# Reading a helix against thiol peroxidase, one mutation at a time

The starting design is a small helical protein of 69 residues, made to sit on the surface of a thiol peroxidase from *Photobacterium*, an enzyme that breaks down peroxides. A short loop at the front of the binder and the first helix behind it make most of the contacts, and the second helix adds a few at the edge. Everything here, from the structures to the verdicts on binding, comes out of a computer model; nothing has been measured in a lab.

The target sequence, which may be one domain of the protein: MNYISYKNASIAITGVPVNVGEQARQFSLTSVHFSPVTLEHFKGNKLIIYTFPSVDSILCANSIREFNLWAMRFKYITDITVLCVSIDTPFALIRFIESEGLDYIKFASCYHSPIFMHDYNTLISDSIFAGFSARAVICINEKSKIQHHELISHLFDEPDYSAAFKSLIK

The starting binder sequence: GVYTKDQLEVWYALAESIAEDDPEKAVEKLDYLYQYLKEHGADPADIAEALEYKQKAEKAWREWEAANN

The two are predicted to dock like this:
Amino acid sequence: MNYISYKNASIAITGVPVNVGEQARQFSLTSVHFSPVTLEHFKGNKLIIYTFPSVDSILCANSIREFNLWAMRFKYITDITVLCVSIDTPFALIRFIESEGLDYIKFASCYHSPIFMHDYNTLISDSIFAGFSARAVICINEKSKIQHHELISHLFDEPDYSAAFKSLIK
Amino acid sequence: GVYTKDQLEVWYALAESIAEDDPEKAVEKLDYLYQYLKEHGADPADIAEALEYKQKAEKAWREWEAANN
Repeated sequence: MNYISYKNASIAITGVPVNVGEQARQFSLTSVHFSPVTLEHFKGNKLIIYTFPSVDSILCANSIREFNLWAMRFKYITDITVLCVSIDTPFALIRFIESEGLDYIKFASCYHSPIFMHDYNTLISDSIFAGFSARAVICINEKSKIQHHELISHLFDEPDYSAAFKSLIK
Repeated sequence: GVYTKDQLEVWYALAESIAEDDPEKAVEKLDYLYQYLKEHGADPADIAEALEYKQKAEKAWREWEAANN
């Protein structure tokens, strides 16, 4: 059982532990255009999955913007795709993308397949926040093997963007 | 915008990884970074570092060609 901190409280995270070196688990997420987004769509490419509670959270919005900046700055040297995943509806996600001008990252919703959060060990399982995804980073190489995993356990911590990108070198 | 120190470190690690298999491609990527930093008024030390990495990759590429031709 993993935990995150919110205002001096421990909040439980439930799911299947994610271990570096394992094959990435299948998923079927929903794009902002209501089409399936699966692990197979990224086979042969390097993938960073960033999970978070909602685009309507300012802290999530800040880290999403930072991932967009990193993706932009590495576009011409590597083919790393950043996929941002939350329980938000595709409607909310497309509105957020358009209002923020997020041209270098992709979004998918797990609203139709919330098992994703259990399968990647990001499901908040207690408190008023139960049912949202915790903030986590999973890096998956072109052979669909997990290279890096980070649970962002404190409210104001940022993802380690450098570690995420470094994990996908070679 | 300009790259941060952390981003440059990762960029150079990526370019060095590319150079192991494709030295010419590494030179092309490092030239892109060097020109980008110049065009966006980056810190002179960062511009000089990018040029140094580019020149090192160019030397490695020419040595590779000499050894394979």

The target's site combines helical residues (Glu66, Trp70, Arg73, Phe74, Tyr76, Ile77, Ser162, Phe165 and Lys166) with loop residues (Thr78, Ile80, Ile169 and Lys170). It is largely greasy and aromatic, with charges around it.

On the binder, Val2 and Tyr3 in the loop both hydrogen-bond to target Arg73. Along helix 1, Gln7, Val10, Trp11, Leu14 and Ile18 lie against the target's nonpolar side chains, and Glu20 forms a salt bridge with target Lys170. From helix 2, Lys29 and Tyr32 reach target Tyr76, and Lys29 also touches Ile77.

Each round below changes the current lead, meaning the best design so far. A mutation is carried forward only if the model prefers the result.

## Round 1: L14D

What happens when Leu14, in the middle of helix 1, becomes a charged Asp? The mutation is predicted to be badly damaging, and the starting design remains the current lead. Leu14 nestles among target Phe74, Ile77, Thr78 and Ile169. With Asp14, the model no longer settles on a reliable placement for the binder. A likely reason is that a negative charge is poorly suited to such a nonpolar patch.

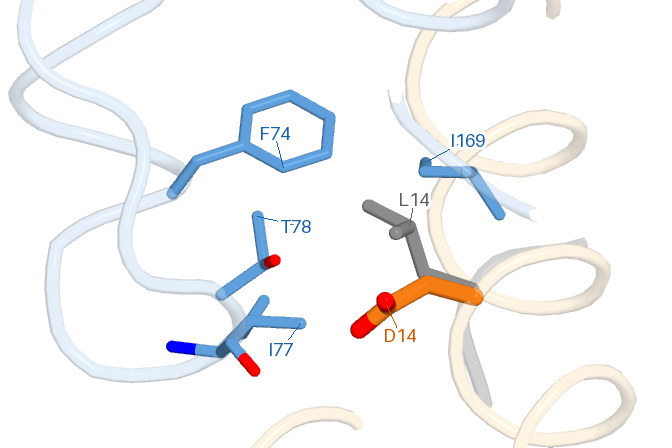
L14D in close-up, with the old side chain gray, the new one orange, and target residues Phe74, Ile77, Thr78 and Ile169 blue. Throughout, dashed lines are the polar contacts of just the one model drawn; only those that persist from model to model count as bonds in the text.

## Round 2: Q7W

Can Gln7, near the start of helix 1, give way to a large aromatic Trp? By the model, the mutant is far less likely to bind, so the lead is unchanged. Gln7 lies against target Trp70 and Phe74 and hydrogen-bonds to Arg73. Once Trp7 replaces it, the predicted complex loses its definition and no contacts can be read with trust. Trp is much bulkier than Gln, and this spot may not have room for it.

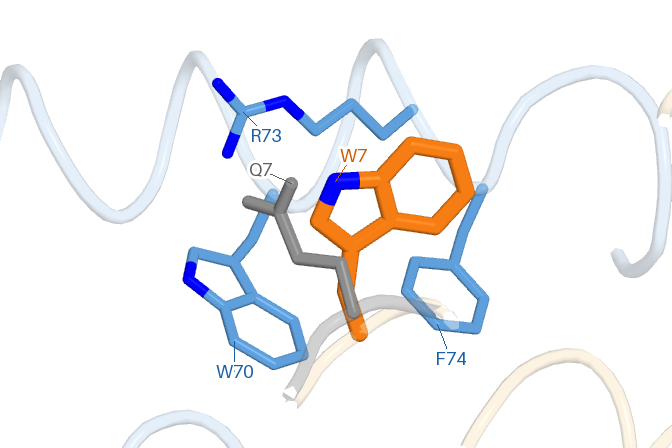
Q7W in close-up, shown with target residues Trp70, Arg73 and Phe74.

## Round 3: V2Q

Does it matter whether residue 2, in the front loop, is a greasy Val or a polar Gln? Apparently not: predicted affinity stays about where it was, and Val2 is kept. The contact here is a hydrogen bond from the binder's own backbone to target Arg73, and Gln2 still makes it. That may be why the side chain counts for little. Elsewhere, binder Asp21 picks up a salt bridge with target Lys170, but this brings no visible benefit.

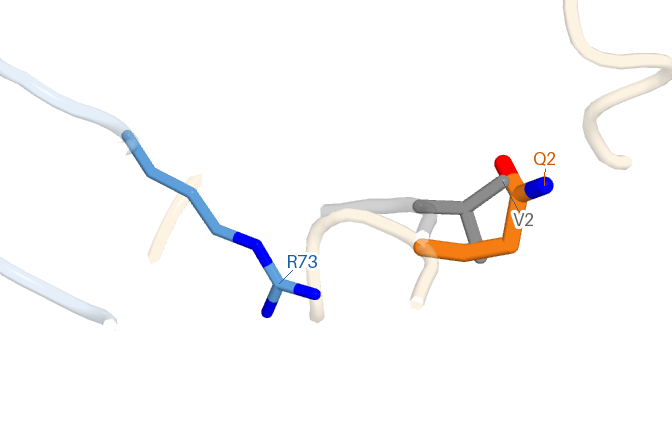
V2Q in close-up, shown with target residue Arg73.

## Round 4: Q7Y

If Gln7 becomes Tyr, an aromatic residue that also carries a polar hydroxyl, how does the interface respond? The mutation is predicted to diminish binding severely, and Gln7 stays. The original side chain combines contact with target Trp70 and Phe74 with a hydrogen bond to Arg73. For Tyr7 the model finds no placement it can stand behind. As with Trp at this position, the size of the ring is a plausible culprit.

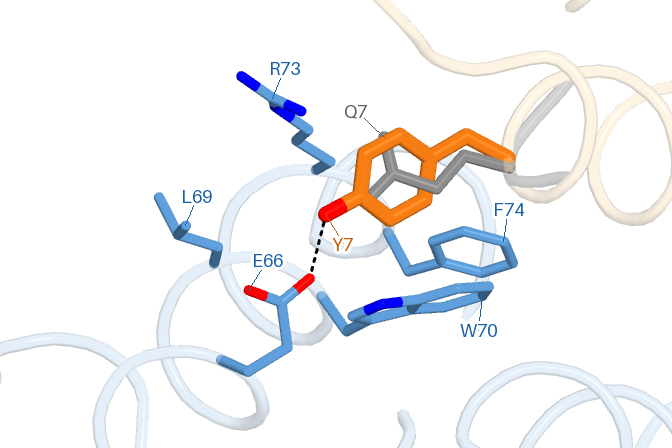
Q7Y in close-up, shown with target residues Glu66, Leu69, Trp70, Arg73 and Phe74.

## Round 5: W11I

Trp11 sits on helix 1 facing target Phe74 and Ile77; would Ile, greasy but not aromatic, do the same job? The model says no: predicted affinity falls sharply, and Trp11 stays in the lead. Ile11 still touches both target residues, but its neighbors shift. Leu14 loses Phe74, Ile18 loses Ile77, and Lys29 trades its hydrogen bond to the backbone of Tyr76 for one to Ile77. Val10 gains Phe165 and Tyr32 gains Ile77, which evidently does not compensate. Losing the aromatic ring beside Phe74 may be what hurts.

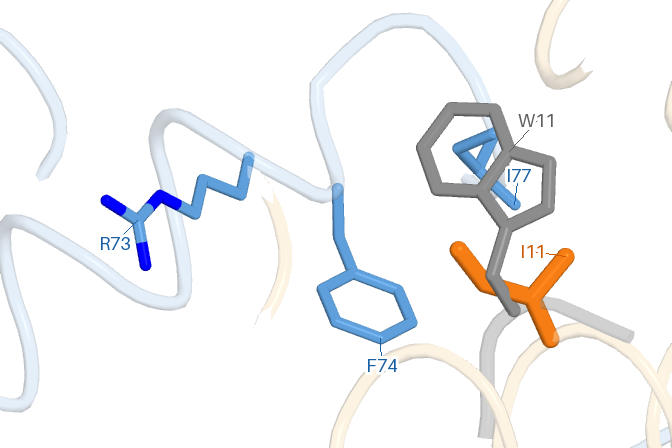
W11I in close-up, shown with target residues Arg73, Phe74 and Ile77.

## Round 6: S17E

Ser17, further along helix 1, lies near target Lys170, so might a negatively charged Glu find a partner there? The mutant is much less likely to bind, by the model, and the lead does not change. Ser17 has only light contact with target Ile169 and Lys170. With Glu17 the predicted placement becomes unreliable, so no new salt bridge can be claimed. The contacts do not explain the size of the drop, though a larger, charged side chain beside Ile169 may be unwelcome.

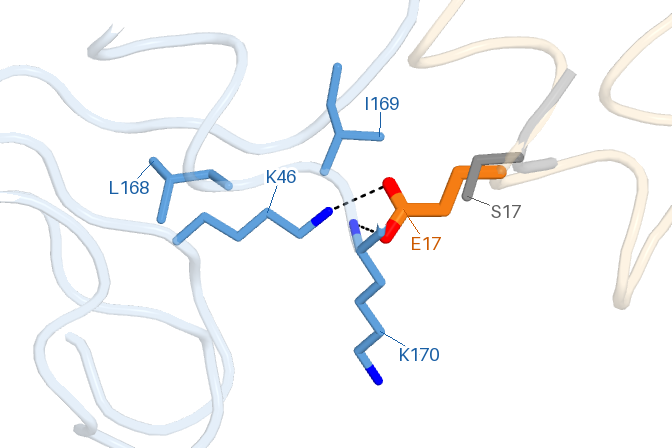
S17E in close-up, shown with target residues Lys46, Leu168, Ile169 and Lys170.

## Round 7: Y32L

On helix 2, Tyr32 rests against target Tyr76; is a greasy Leu an adequate stand-in? It is predicted to be strongly damaging, and Tyr32 remains. The original contact sets one aromatic ring beside another. With Leu32 the model cannot place the binder with any assurance. The loss of aromatic character is a reasonable suspect, although a single contact at the edge seems a small cause for so large an effect.

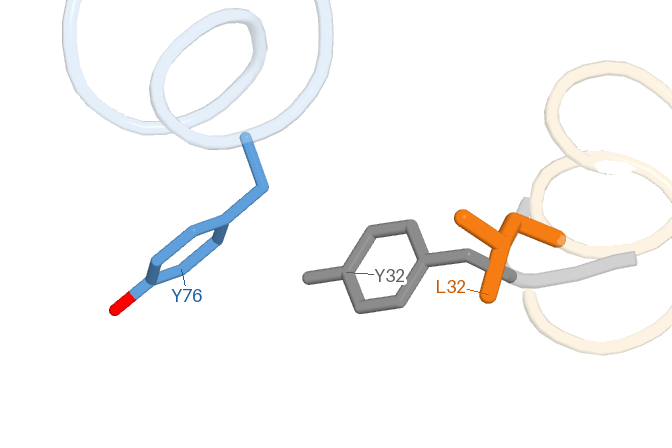
Y32L in close-up, shown with target residue Tyr76.

## Round 8: E20Y

What if Glu20, toward the end of helix 1, swaps its charge for the ring of Tyr? Predicted affinity falls, though less drastically than in the worst rounds, and the lead stands. Glu20 forms a salt bridge with target Lys170, while Tyr20 only grazes that residue. Binder Val10 gains a contact with target Phe165, without rescuing the design. A large, uncharged aromatic may simply be a poor substitute for a charged side chain here.

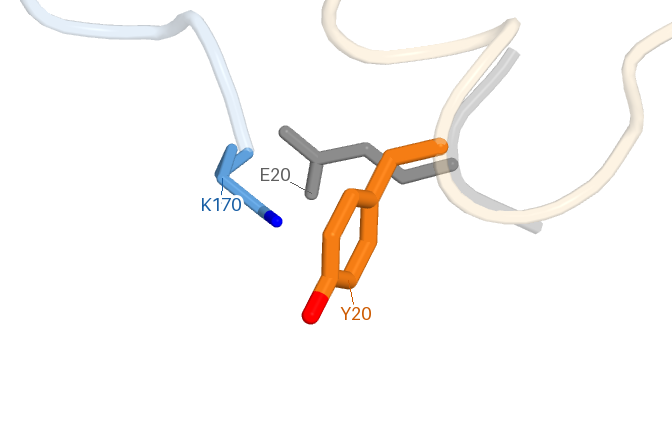
E20Y in close-up, shown with target residue Lys170.

## Round 9: W11Y

At position 11 on helix 1, can Trp be exchanged for Tyr, a smaller aromatic with a polar hydroxyl? This one is predicted to boost binding, and W11Y is carried forward into a new current lead. Tyr11 touches the same two target residues as Trp11 did, Phe74 and Ile77, so the contacts themselves do not account for the gain. One inference is that the position favors an aromatic ring, and that the smaller one sits there more comfortably.

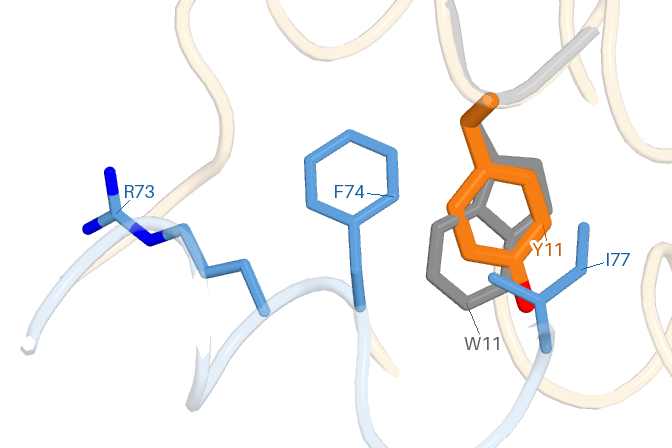
W11Y in close-up, shown with target residues Arg73, Phe74 and Ile77.

## Round 10: K29Q

With Tyr11 in place, does Lys29 on helix 2 need its positive charge, or will a neutral Gln do? The swap is predicted to be tolerated, with no real change, so Lys29 stays. Lys29 hydrogen-bonds to the backbone of target Tyr76 and lies against Tyr76 and Ile77. Gln29 bonds to the backbone of both residues but now rests only against Ile77. Both side chains are polar and can reach the target's backbone, which may be what matters.

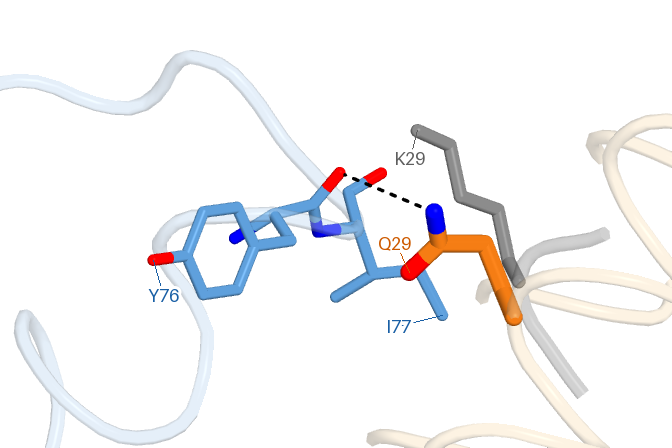
K29Q in close-up, shown with target residues Tyr76 and Ile77.

## Round 11: T4W

Could Thr4, in the front loop, earn more contact as a bulky Trp? The mutant is far less likely to bind, by the model, and the current lead is kept. Thr4 has only a faint contact with target Arg73, and Trp4 has no more than that. The contacts therefore offer no explanation. The added bulk may disturb the loop, but that is a guess.

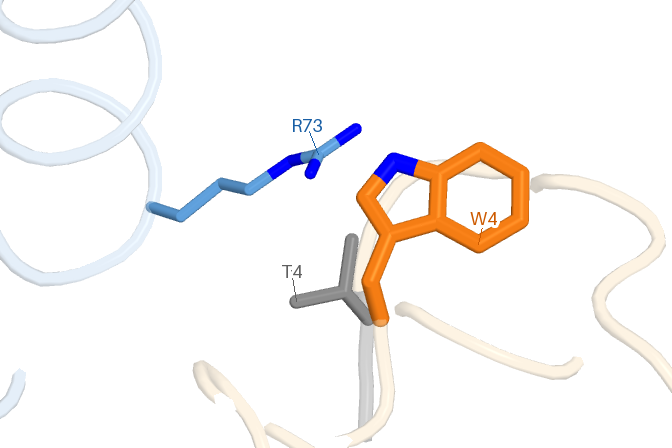
T4W in close-up, shown with target residue Arg73.

## Round 12: Q7E

Gln7 sits close to target Arg73, so would the similarly sized but negatively charged Glu pair with it better? The mutation is predicted to be damaging, to a plain rather than extreme degree, and Gln7 remains. Glu7 does form a salt bridge with Arg73, and it lies against Trp70, Arg73 and Phe74. It also comes close to target Glu66, which carries the same charge. That repulsion may cost more than the salt bridge returns.

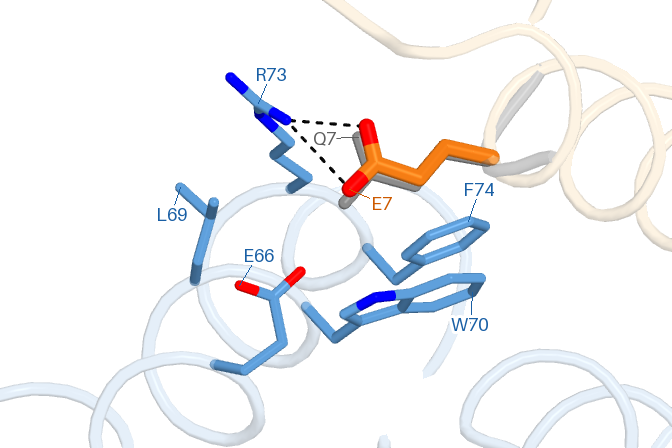
Q7E in close-up, shown with target residues Glu66, Leu69, Trp70, Arg73 and Phe74.

## Round 13: L14M

How does the greasy patch around Leu14 take to Met, which is also nonpolar but longer and more flexible? Predicted affinity rises, and L14M joins W11Y in a new current lead. Leu14 touches target Phe74, Ile77, Thr78 and Ile169. Met14 keeps all four and adds Phe165. The longer side chain probably fills more of this nonpolar surface.

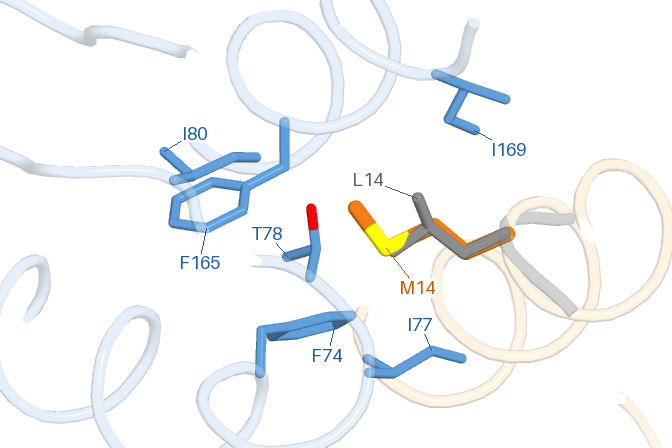
L14M in close-up, shown with target residues Phe74, Ile77, Thr78, Ile80, Phe165 and Ile169.

## Round 14: E20D

Does Glu20 still do its work if it is shortened to Asp, with the charge unchanged? Predicted affinity barely moves, and Glu20 is retained. The salt bridge from Glu20 to target Lys170 disappears, and Asp20 has no lasting contact with the target, perhaps because its side chain is shorter. That the design holds up anyway suggests this salt bridge contributes little in the model.

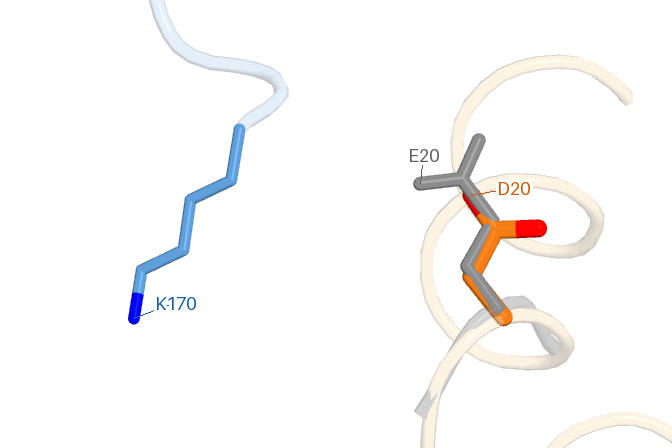
E20D in close-up, shown with target residue Lys170.

## Round 15: Q7Y

Now that Tyr11 and Met14 are in the lead, is position 7 any more welcoming to Tyr? It is not: the mutation is again predicted to diminish binding severely, and Gln7 stays. Gln7 still lies against target Trp70 and Phe74 and hydrogen-bonds to Arg73, while Tyr7 again leaves the model without a dependable placement. The bulk of the ring remains the simplest explanation, and the two changes nearby do not relieve it.

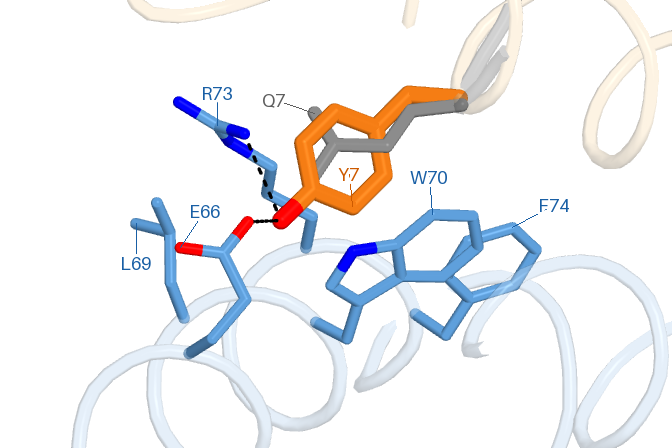
Q7Y in close-up on the newer lead, shown with target residues Glu66, Leu69, Trp70, Arg73 and Phe74.

## Round 16: V2P

Can the loop accept a rigid Pro in place of Val2? The change is predicted to be tolerated, leaving binding about level, and Val2 is kept. The backbone hydrogen bond from residue 2 to target Arg73 survives in Pro2. Since the contact comes from the backbone, the identity of the side chain may again be secondary.

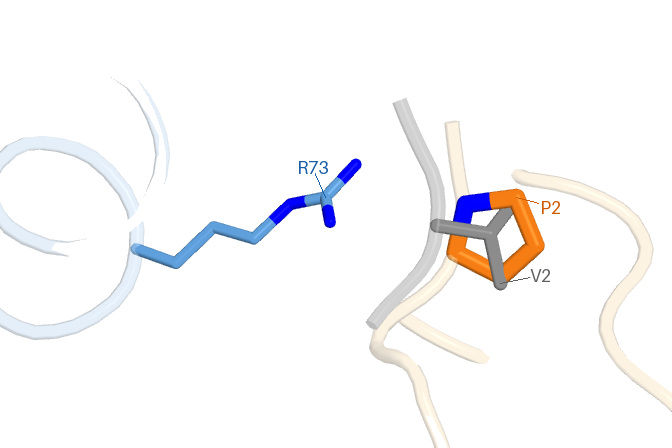
V2P in close-up, shown with target residue Arg73.

## Round 17: A13Q

Ala13 is a small residue at the rim of helix 1; does a longer, polar Gln find something useful there? Predicted affinity holds steady, and Ala13 remains in the lead. Ala13 has a slight contact with target Ile169. Gln13 reaches Lys166 as well, but both touches are light, which fits with the lack of any clear effect.

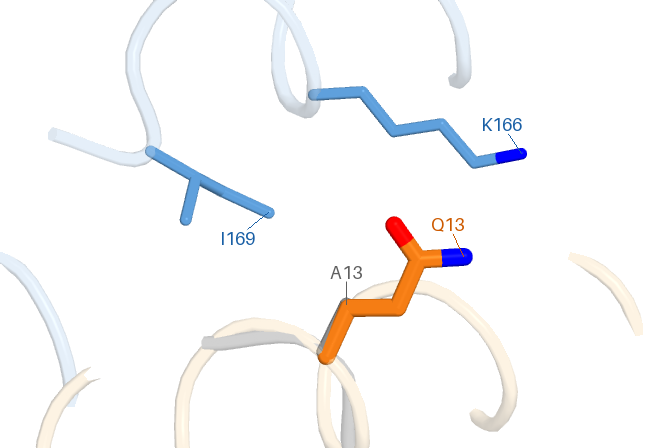
A13Q in close-up, shown with target residues Lys166 and Ile169.

## Round 18: E20R

What if the charge at position 20 is reversed, putting a positive Arg beside the positive Lys170 of the target? The model sees no meaningful difference, and Glu20 stays. The salt bridge is gone, but Arg20 hydrogen-bonds to the backbone of Lys170 instead. That replacement may offset the lost charge pairing, in a spot where the pairing seems to matter little.

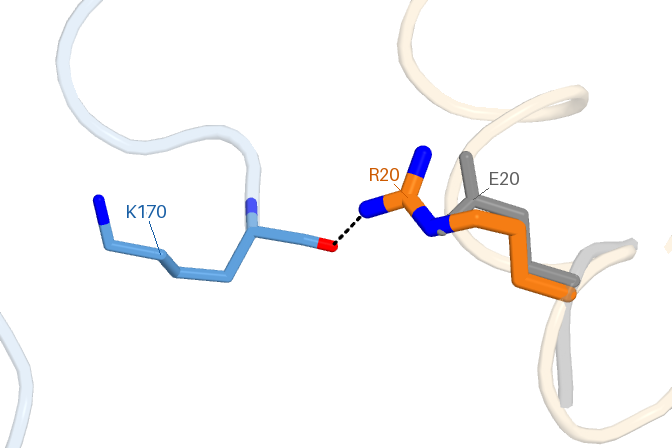
E20R in close-up, shown with target residue Lys170.

## Round 19: I18T

Does Ile18, on the later part of helix 1, need to be greasy, or can a smaller, more polar Thr replace it? The mutant is less likely to bind, by the model, and the current lead is unchanged. Ile18 rests against target Ile77, whereas Thr18 keeps no stable contact with the target. Losing that nonpolar contact is the probable cause.

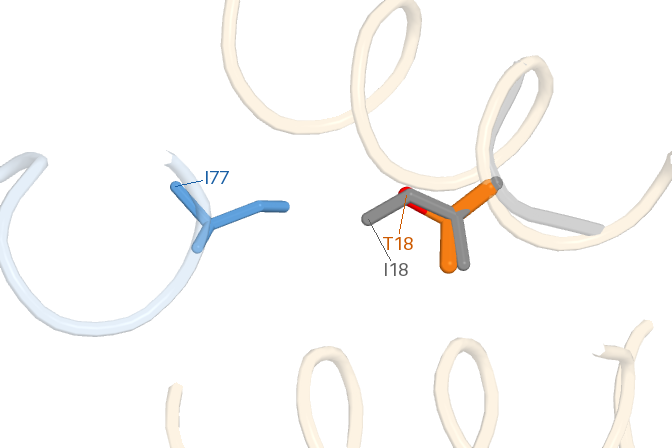
I18T in close-up, shown with target residue Ile77.

## The final design

The best design overall is the starting protein with W11Y/L14M. Its predicted affinity is far above that of the start, and the model is confident about how it sits. Each mutation helped when it was added, though L14M was tried only with Tyr11 already present.

The final binder sequence: GVYTKDQLEVYYAMAESIAEDDPEKAVEKLDYLYQYLKEHGADPADIAEALEYKQKAEKAWREWEAANN

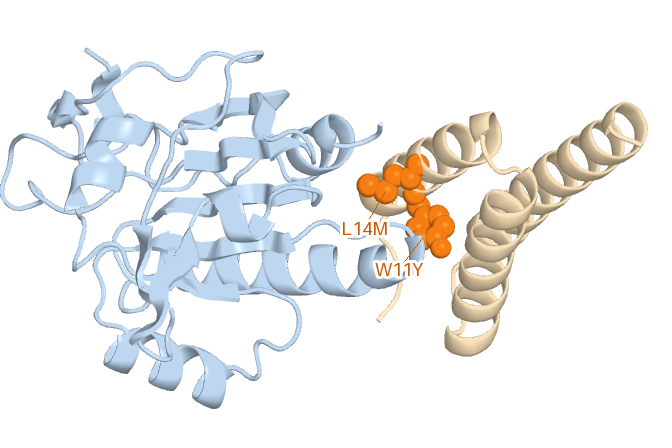
The whole final complex, with the target pale blue, the binder pale orange, and the changed side chains Tyr11 and Met14 as orange spheres.

## What this target wants from a binder

The predictions favor a first helix that presents a nonpolar, partly aromatic face to target Phe74 and Ile77. Position 11 calls for an aromatic ring, with Tyr preferred over Trp and Ile a poor replacement. Position 14 calls for a nonpolar side chain, with Met ahead of Leu and a charged Asp strongly disfavored. Position 18 does better with greasy Ile than with Thr.

Position 7 is demanding. Gln suits it, touching Trp70 and Phe74 while hydrogen-bonding to Arg73. The large rings of Trp and Tyr are heavily penalized, and Glu suffers too, perhaps because target Glu66 is close by. On helix 2, Tyr32 is worth keeping beside target Tyr76, at least in preference to Leu, while position 29 accepts either Lys or Gln.

Other places are more forgiving. Position 2 tolerates Val, Gln or Pro, all of which keep the backbone bond to Arg73, and position 13 takes Ala or Gln. Position 20 accepts Glu, Asp or Arg but not Tyr, so its salt bridge with Lys170 looks dispensable. Light contact is no license for any change, however: Trp at position 4 and Glu at position 17 are both predicted to be very damaging, for reasons the contacts do not show. Tyr3 and Val10 also touch the target in the final model, but neither was varied, so their importance remains open.